Mutational analysis of a nanobody against the UPF0235 protein HPP59_02200

The target is the bacterial UPF0235 protein HPP59_02200: MDEIPETVISVKILPKSSRDEIIGMEEGICKVKIKAPPVDGKANKALIKVLAKEFNLPKKSIEIISGWTSRLKRVRISGLTQKDLTSLVSRLTS

The starting nanobody, numbered sequentially along its chain, is: QVQLVETGGGLVQPGGSLRLSCTASGFTFSNSVMTWYRQAPGKQRELVAVISSDGSSINYTDSVRGRFTISRDNTKNMVYLQMNSLKPEDTAVYYCNVVFNGSWGQGTQVTVSS

Backbone model:
Amino acid sequence: MDEIPETVISVKILPKSSRDEIIGMEEGICKVKIKAPPVDGKANKALIKVLAKEFNLPKKSIEIISGWTSRLKRVRISGLTQKDLTSLVSRLTS
Amino acid sequence: QVQLVETGGGLVQPGGSLRLSCTASGFTFSNSVMTWYRQAPGKQRELVAVISSDGSSINYTDSVRGRFTISRDNTKNMVYLQMNSLKPEDTAVYYCNVVFNGSWGQGTQVTVSS
């Protein structure tokens, strides 16, 4: 029935940073550095690209579902394996 | 809306055991990666354990590896933390959560003292 899983995560972006990088977790929220300024969706596009690269998924699998104009966002990711998500959590919190 | 209720905490002597339980609702539990965190007084919340949605992938922070066991029951929407060989350093409020969720339950207090 549901062959493609959908996962929703909370992300906090740090715009105008030196690079695009998932840098850690704070209070259960995924922290992501973004070079792009937070204007006209530029930071949002960069966030989608960072997440797509991290999980080896197409950009269309990554959808910001709330917080478009906020540094704190909810992001829906289609096709994210739970093993990959568990591995990311382990890496960010060691 | 994610709702999390932690139970099973208490006062125990060093070397003792406790089993924590977490009841979760407001999301599709069987598709979610679940975590346990703890927060000692004056410290930030730290990850203790993580378990994949089907239980096939599990990891622990180094300080609890070999002593704590995370498990889940997807038919009851529950996640557990079996804590053995408890040490005073394990004293904290323990919280469960779905991974990367920014909201927290009340937690359950674990106190290890002689």

All structures and effects described here come from comparing computationally predicted interfaces, not from measurement.

1. Due to N31V and F100Y, the predicted interaction is undermined. In the starting binder, the backbone of Asn31 in CDR1 hydrogen-bonds to target Gln82, while Phe100 in CDR3 lies in a hydrophobic pocket formed by target Ile9, Met25, Cys30, Leu85, Leu88 and Val89. The candidate cannot be placed reliably. A tyrosine hydroxyl may suit this pocket poorly, although neither mutation is isolated.

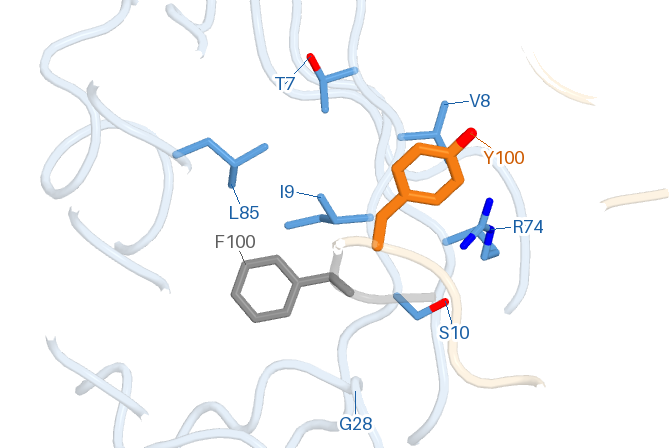
F100Y is overlaid on the earlier pose, with the old side chain in gray, the new in orange, and target residues including Ile9, Ser10 and Leu85 in blue. In every panel, a dashed line is a polar contact in that particular model; the text goes by what most predictions agree on, which may be fewer bonds.

2. Combining S53D, S57L and F100W yields a binder predicted to grip the target more firmly than the parent sequence. In CDR2, Asp53 keeps the contact with target Gln82, and Leu57 rests against target Lys83 and Thr86, where serine only grazes Thr86. Trp100 additionally reaches target Leu92, and binder Asp54 gains a salt bridge to target Lys83. Broader packing plausibly contributes, and this candidate becomes the parent sequence.

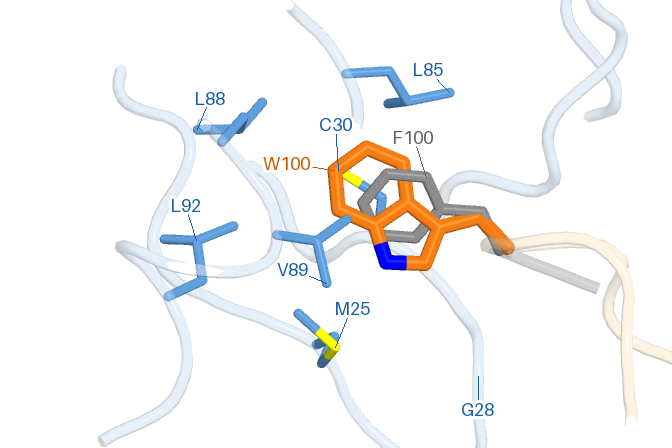
F100W is shown among target Met25, Cys30, Leu85, Leu88, Val89 and Leu92.

3. The S32D, S56D and N101R candidate is likely to bind far less avidly than the parent sequence. Beforehand, binder Ser32 and Ser56 only brush target Gln82 and Lys83, respectively, and the backbone of Asn101 hydrogen-bonds to target Ser10 and Arg74. No dependable arrangement emerges afterwards, so repulsion between the new arginine and target Arg74 remains a conjecture.

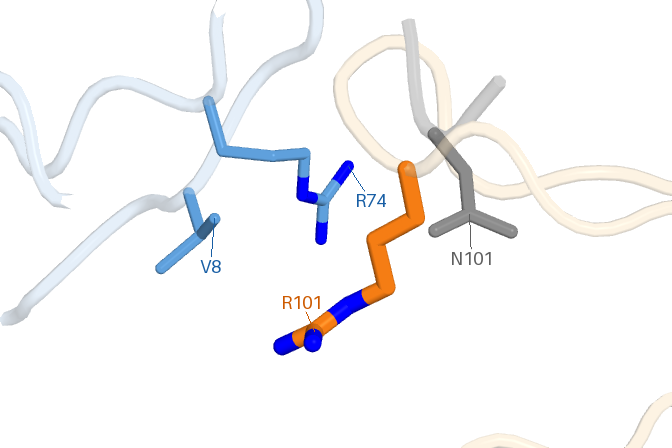
N101R is overlaid on the earlier pose beside target Val8 and Arg74.

4. The V33W, S56D and W100Q candidate is predicted to bind much worse. In the parent sequence, Val33 in CDR1 meets target Gln82, Leu85 and Thr86, Ser56 is peripheral, and Trp100 fills the pocket. The mutated binder finds no convincing position, perhaps because polar glutamine replaces a buried ring or because tryptophan crowds the target helix.

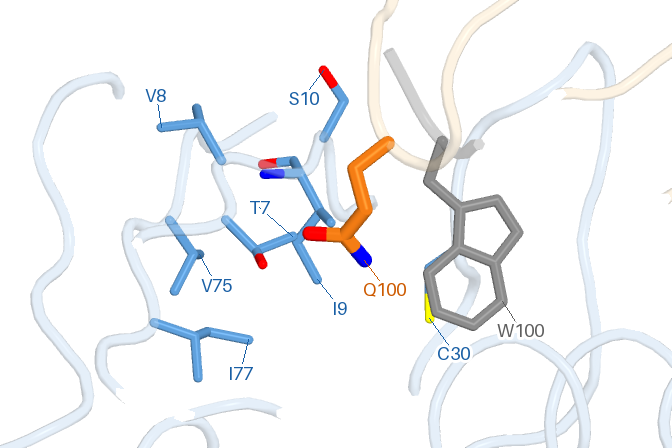
W100Q is overlaid on the earlier pose near target Ile9, Ser10 and Cys30.

5. Were the binder to take on D54I and N101S, the expected result would be a large loss of binding. Isoleucine cannot keep the salt bridge from binder Asp54 to target Lys83, whereas serine could in principle keep the backbone hydrogen bonds of Asn101. The new complex is too uncertain to show which mutation matters.

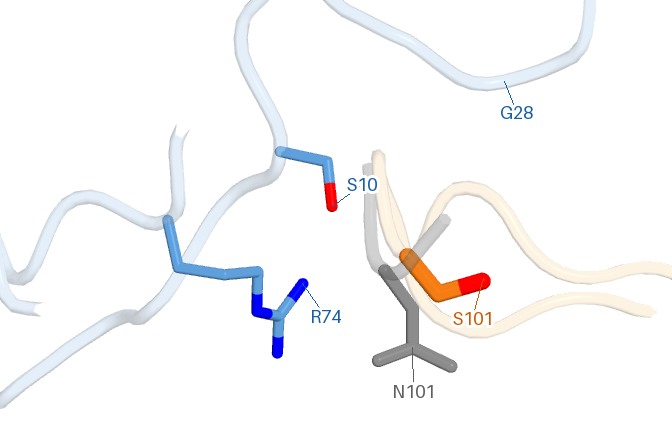
N101S is shown with target Ser10, Gly28 and Arg74.

6. Due to D53W and W100F, the modelled interaction is greatly reinforced. Binder Trp53 lies against target Thr81 and Gln82, bonding to the latter through its backbone, and neighbouring Ser52 shifts from target Thr86 to Gln82. Phe100 retains the pocket contacts of tryptophan, so the larger ring appears unnecessary. The salt bridge to target Lys83 disappears, suggesting that it too is dispensable. Both mutations are carried forward.

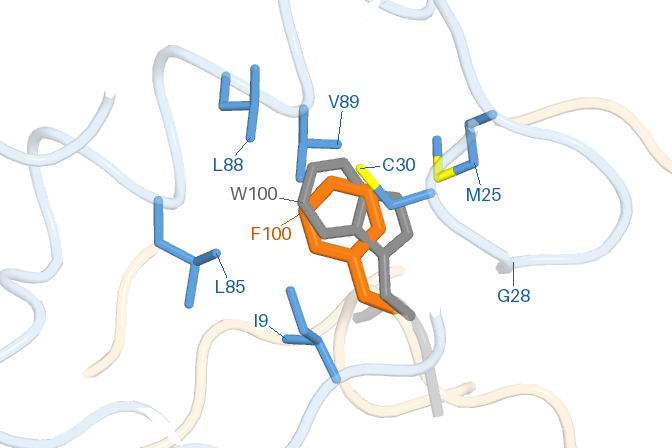
W100F is shown among target Ile9, Met25, Cys30, Leu85, Leu88 and Val89.

7. Introducing V33I, W53N, N59W and N101H yields a binder computed to grip the target far more firmly than the parent sequence. Ile33 covers target Leu85, Thr86 and Val89, where valine meets Gln82 and Leu85. Asn53 still touches target Gln82 but gives up Thr81. In CDR2, Trp59 exchanges contacts with target Ser90 for packing against Thr93 and a hydrogen bond to its backbone. The main chain of His101 bonds to target Ser10 and Arg74, while binder Asn31 and Tyr37 gain hydrogen bonds to target Gln82 and Gly28, respectively. Fuller coverage of the helix may explain the gain, and all four mutations enter the parent sequence.

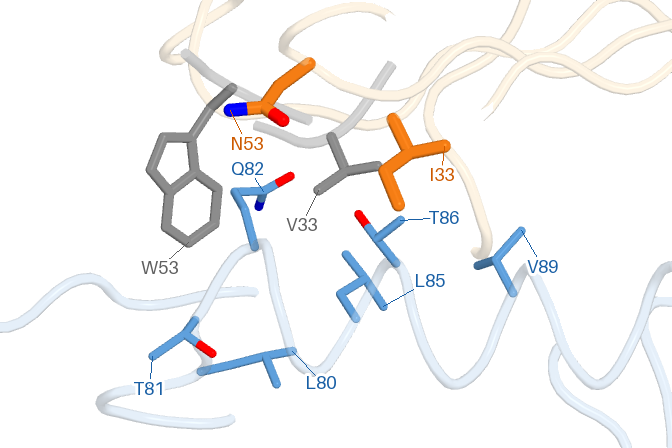
V33I and W53N are shown against target Thr81, Gln82, Leu85, Thr86 and Val89.

8. The S52M and L57Y candidate is likely to bind much less avidly than the parent sequence. Before mutation, binder Ser52 skims target Thr86, and Leu57 lies across target Thr86, Val89 and Ser90. Both replacements are bulkier and might push CDR2 off the helix, but no trustworthy geometry is available to support this.

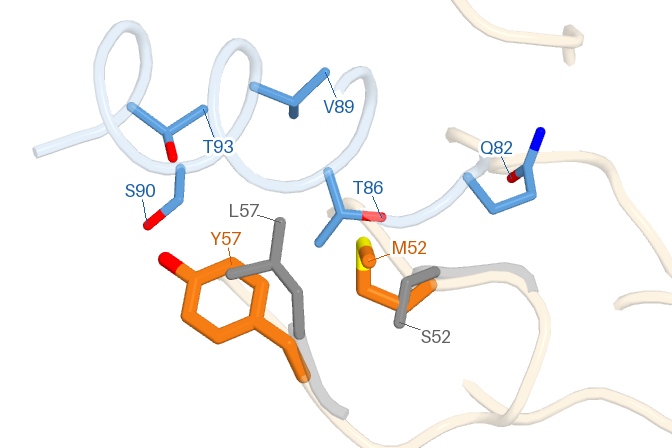
L57Y and S52M are overlaid on the earlier pose beside target Thr86, Val89 and Ser90.

9. The N31T and V99M candidate is predicted to bind far worse. Binder Asn31 normally engages target Gln82, and Val99 in CDR3 touches target Leu85. A long methionine may fit badly at the pocket's rim, although the candidate's placement is unresolved and threonine could equally be responsible.

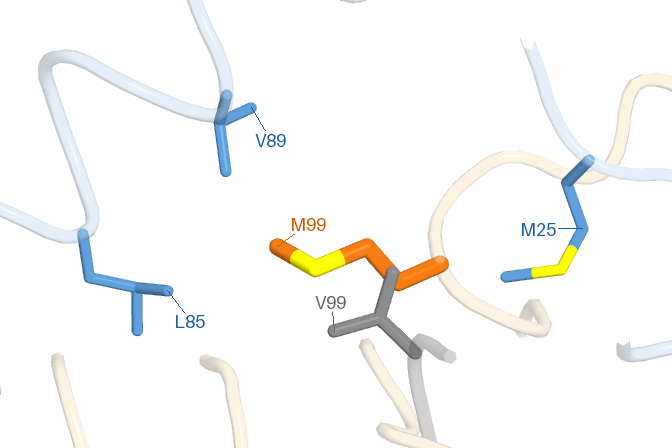
V99M is shown with target Met25, Leu85 and Val89.

10. Were the binder to acquire N31D, S52N and W59N, the predicted result would be a severe loss of binding. The nanobody adopts a different orientation. Asp31 leaves target Gln82 for Ile9, Ser10 and a salt bridge with Arg74; Asn52 meets target Thr7 and Leu85; and Asn59 moves from target Thr93 to Gln82 and Thr86. The new polar contacts apparently fail to compensate for the arrangement they replace.

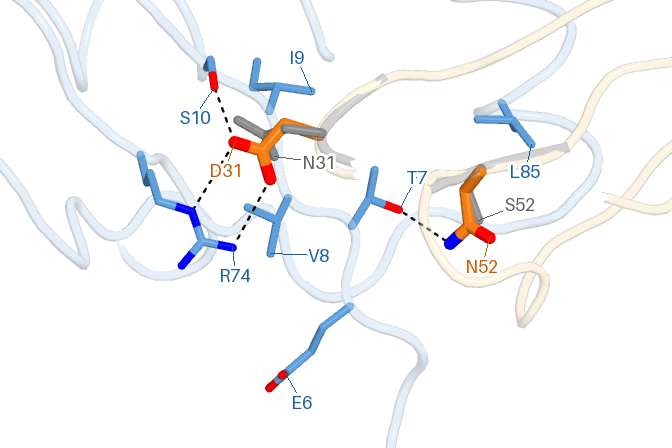
N31D and S52N are shown near target Thr7, Ser10, Arg74 and Leu85, with the old binder overlaid on the new pose.

11. Due to N53S and W59N, which both restore starting residues, the computed interaction is strongly undermined. Ser53 scarcely reaches target Gln82, and Asn59 bonds to target Ser90 instead of Thr93. Binder Ile33 also loses target Val89, and Tyr37 loses its hydrogen bond to target Gly28. Modest new packing elsewhere seems insufficient. W59N recurs from the preceding candidate, which suggests, without isolating it, that the tryptophan matters.

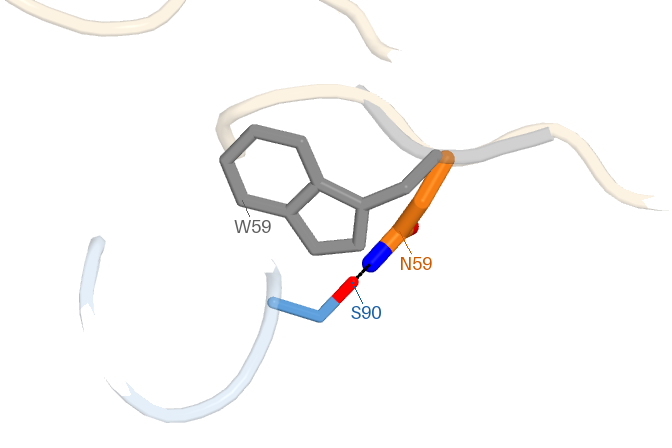
W59N is shown beside target Ser90, with the old binder overlaid on the new pose.

12. Pairing N31G with F100Y yields a binder expected to grip the target far less firmly than the parent sequence. Glycine removes a side chain that rests on target Gln82, and tyrosine adds a hydroxyl to the ring occupying the pocket. No clear binding mode results. As in the first candidate, both positions change together, so the cost of burying that hydroxyl remains an inference.

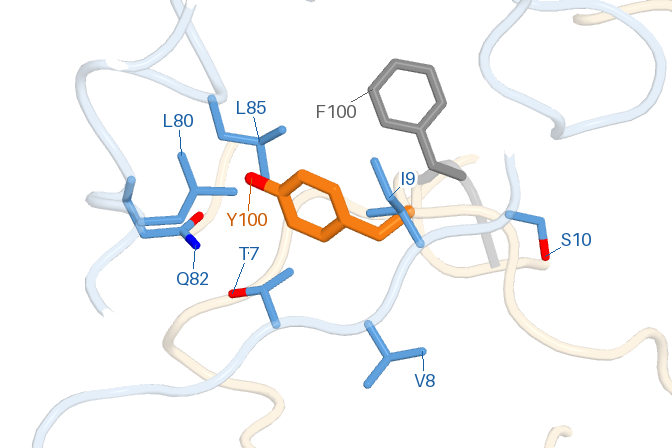
F100Y is overlaid on the earlier pose near target Ile9, Ser10, Gln82 and Leu85.

13. The N53L, V99I, F100V and G102T candidate is likely to bind far less avidly than the parent sequence. Binder Asn53 and Val99 ordinarily touch target Gln82 and Leu85, respectively, and Gly102 pairs its backbone with that of target Gly28. The new contacts cannot be assigned with confidence, but valine may underfill the pocket left by Phe100, and threonine may restrict a loop conformation that glycine permits.

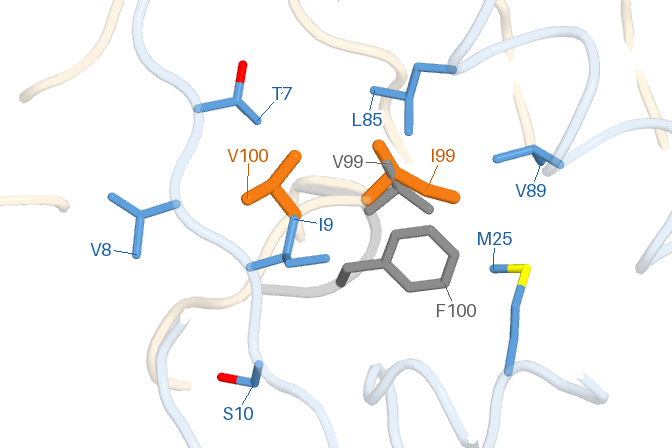
F100V and V99I are overlaid on the earlier pose near target Ile9, Met25, Leu85 and Val89.

14. The S32A, F100W and H101D candidate is modelled as binding much worse, and it lacks a well-defined orientation. Binder Ser32 makes little contact to begin with, and tryptophan fits the pocket in the second candidate. Suspicion therefore falls partly on replacing His101, although its bonds to target Ser10 and Arg74 use the backbone, so the contacts do not explain the loss.

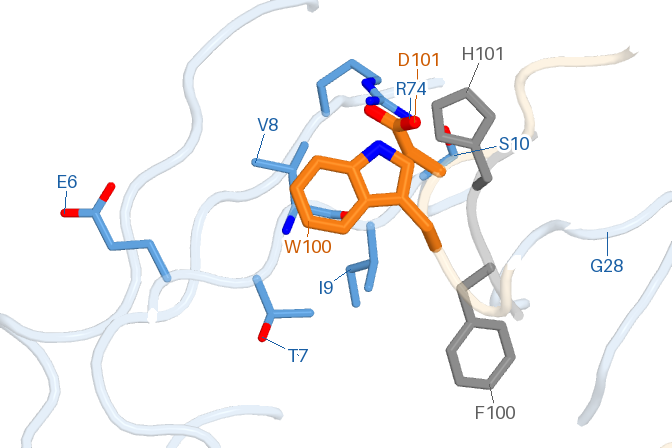
F100W and H101D are overlaid on the earlier pose beside target Ile9, Ser10, Gly28 and Arg74.

15. Were the binder to adopt N31Q, S32G, I33L and F100M, a large loss of binding would be expected. These mutations alter both the CDR1 segment facing target Gln82, Leu85, Thr86 and Val89 and the residue in the pocket. No credible complex is obtained, possibly because glycine and methionine add flexibility where a defined shape is useful.

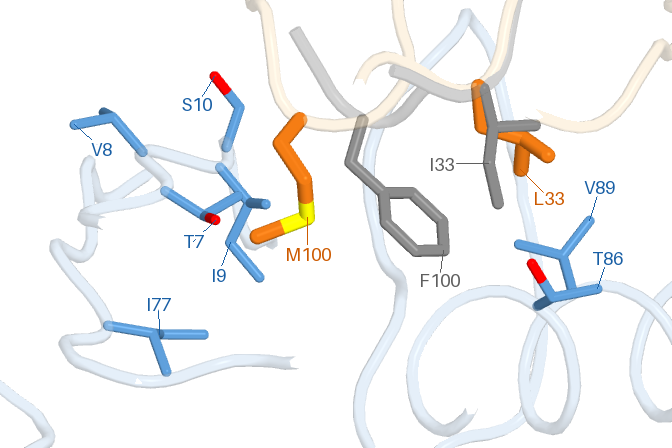
F100M and I33L are overlaid on the earlier pose near target Ile9, Ser10, Thr86 and Val89.

16. Due to I33K and F100W, the predicted interaction is severely undermined. Binder Ile33 otherwise covers a largely nonpolar patch at target Leu85, Thr86 and Val89, next to the pocket holding Phe100. The candidate's position is uncertain. Since tryptophan is tolerated in an earlier background, burial of the lysine charge is the likelier cause, though unproven.

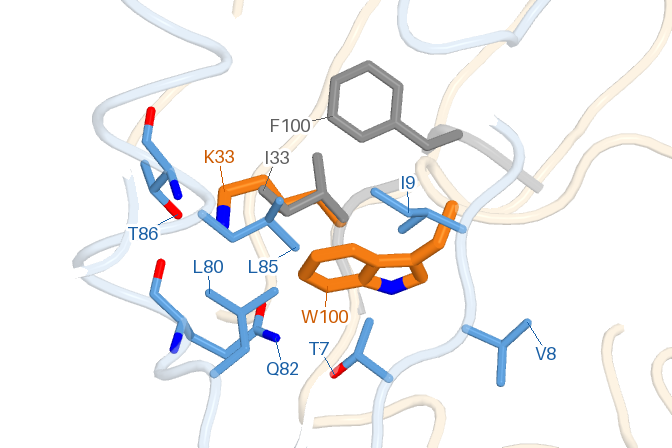
F100W and I33K are overlaid on the earlier pose near target Ile9, Gln82, Leu85 and Thr86.

The best design overall is the seventh candidate, which differs from the start by V33I, S53N, S57L, N59W and N101H and is predicted to bind far better. Its sequence is: QVQLVETGGGLVQPGGSLRLSCTASGFTFSNSIMTWYRQAPGKQRELVAVISNDGSLIWYTDSVRGRFTISRDNTKNMVYLQMNSLKPEDTAVYYCNVVFHGSWGQGTQVTVSS

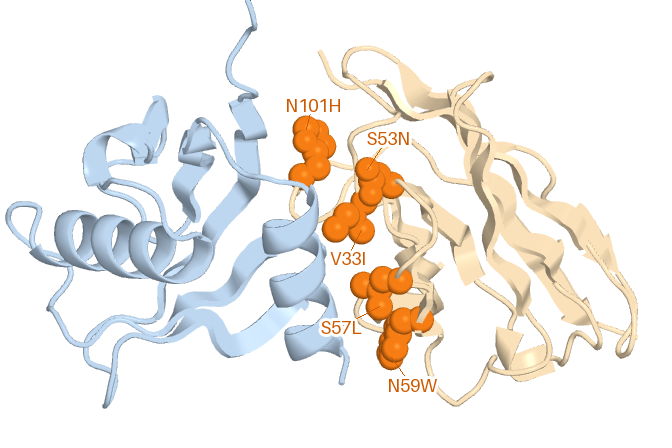
The final complex is shown with the target in pale blue, the binder in pale orange, and side chains that differ from the start as orange spheres.

The predictions favor a nonpolar aromatic residue at binder position 100, phenylalanine in the best design, seated between the target's strands and the helix bearing Leu85, Leu88, Val89 and Leu92. Around it, the backbone of binder residues 100 to 102 hydrogen-bonds to target Ser10, Arg74 and Gly28. Along the helix, they favor aliphatic side chains at binder positions 33, 57 and 99, tryptophan at 59 reaching target Thr93, and side chains at 31 and 53 that touch target Gln82, both asparagine in the best design. Framework Tyr37, Gln44, Arg45 and Trp104, never mutated here, engage the target segment from Glu26 to Gly28, with a salt bridge from binder Arg45 to target Glu27.

The predictions disfavor candidates with polar or nonaromatic residues at binder position 100, a charge or large ring at 33, extra bulk at 52 and 57 or at 99 and 102, or a return to asparagine at 59. Because every candidate combines mutations, these preferences are inferred from groups of changes rather than established for single residues.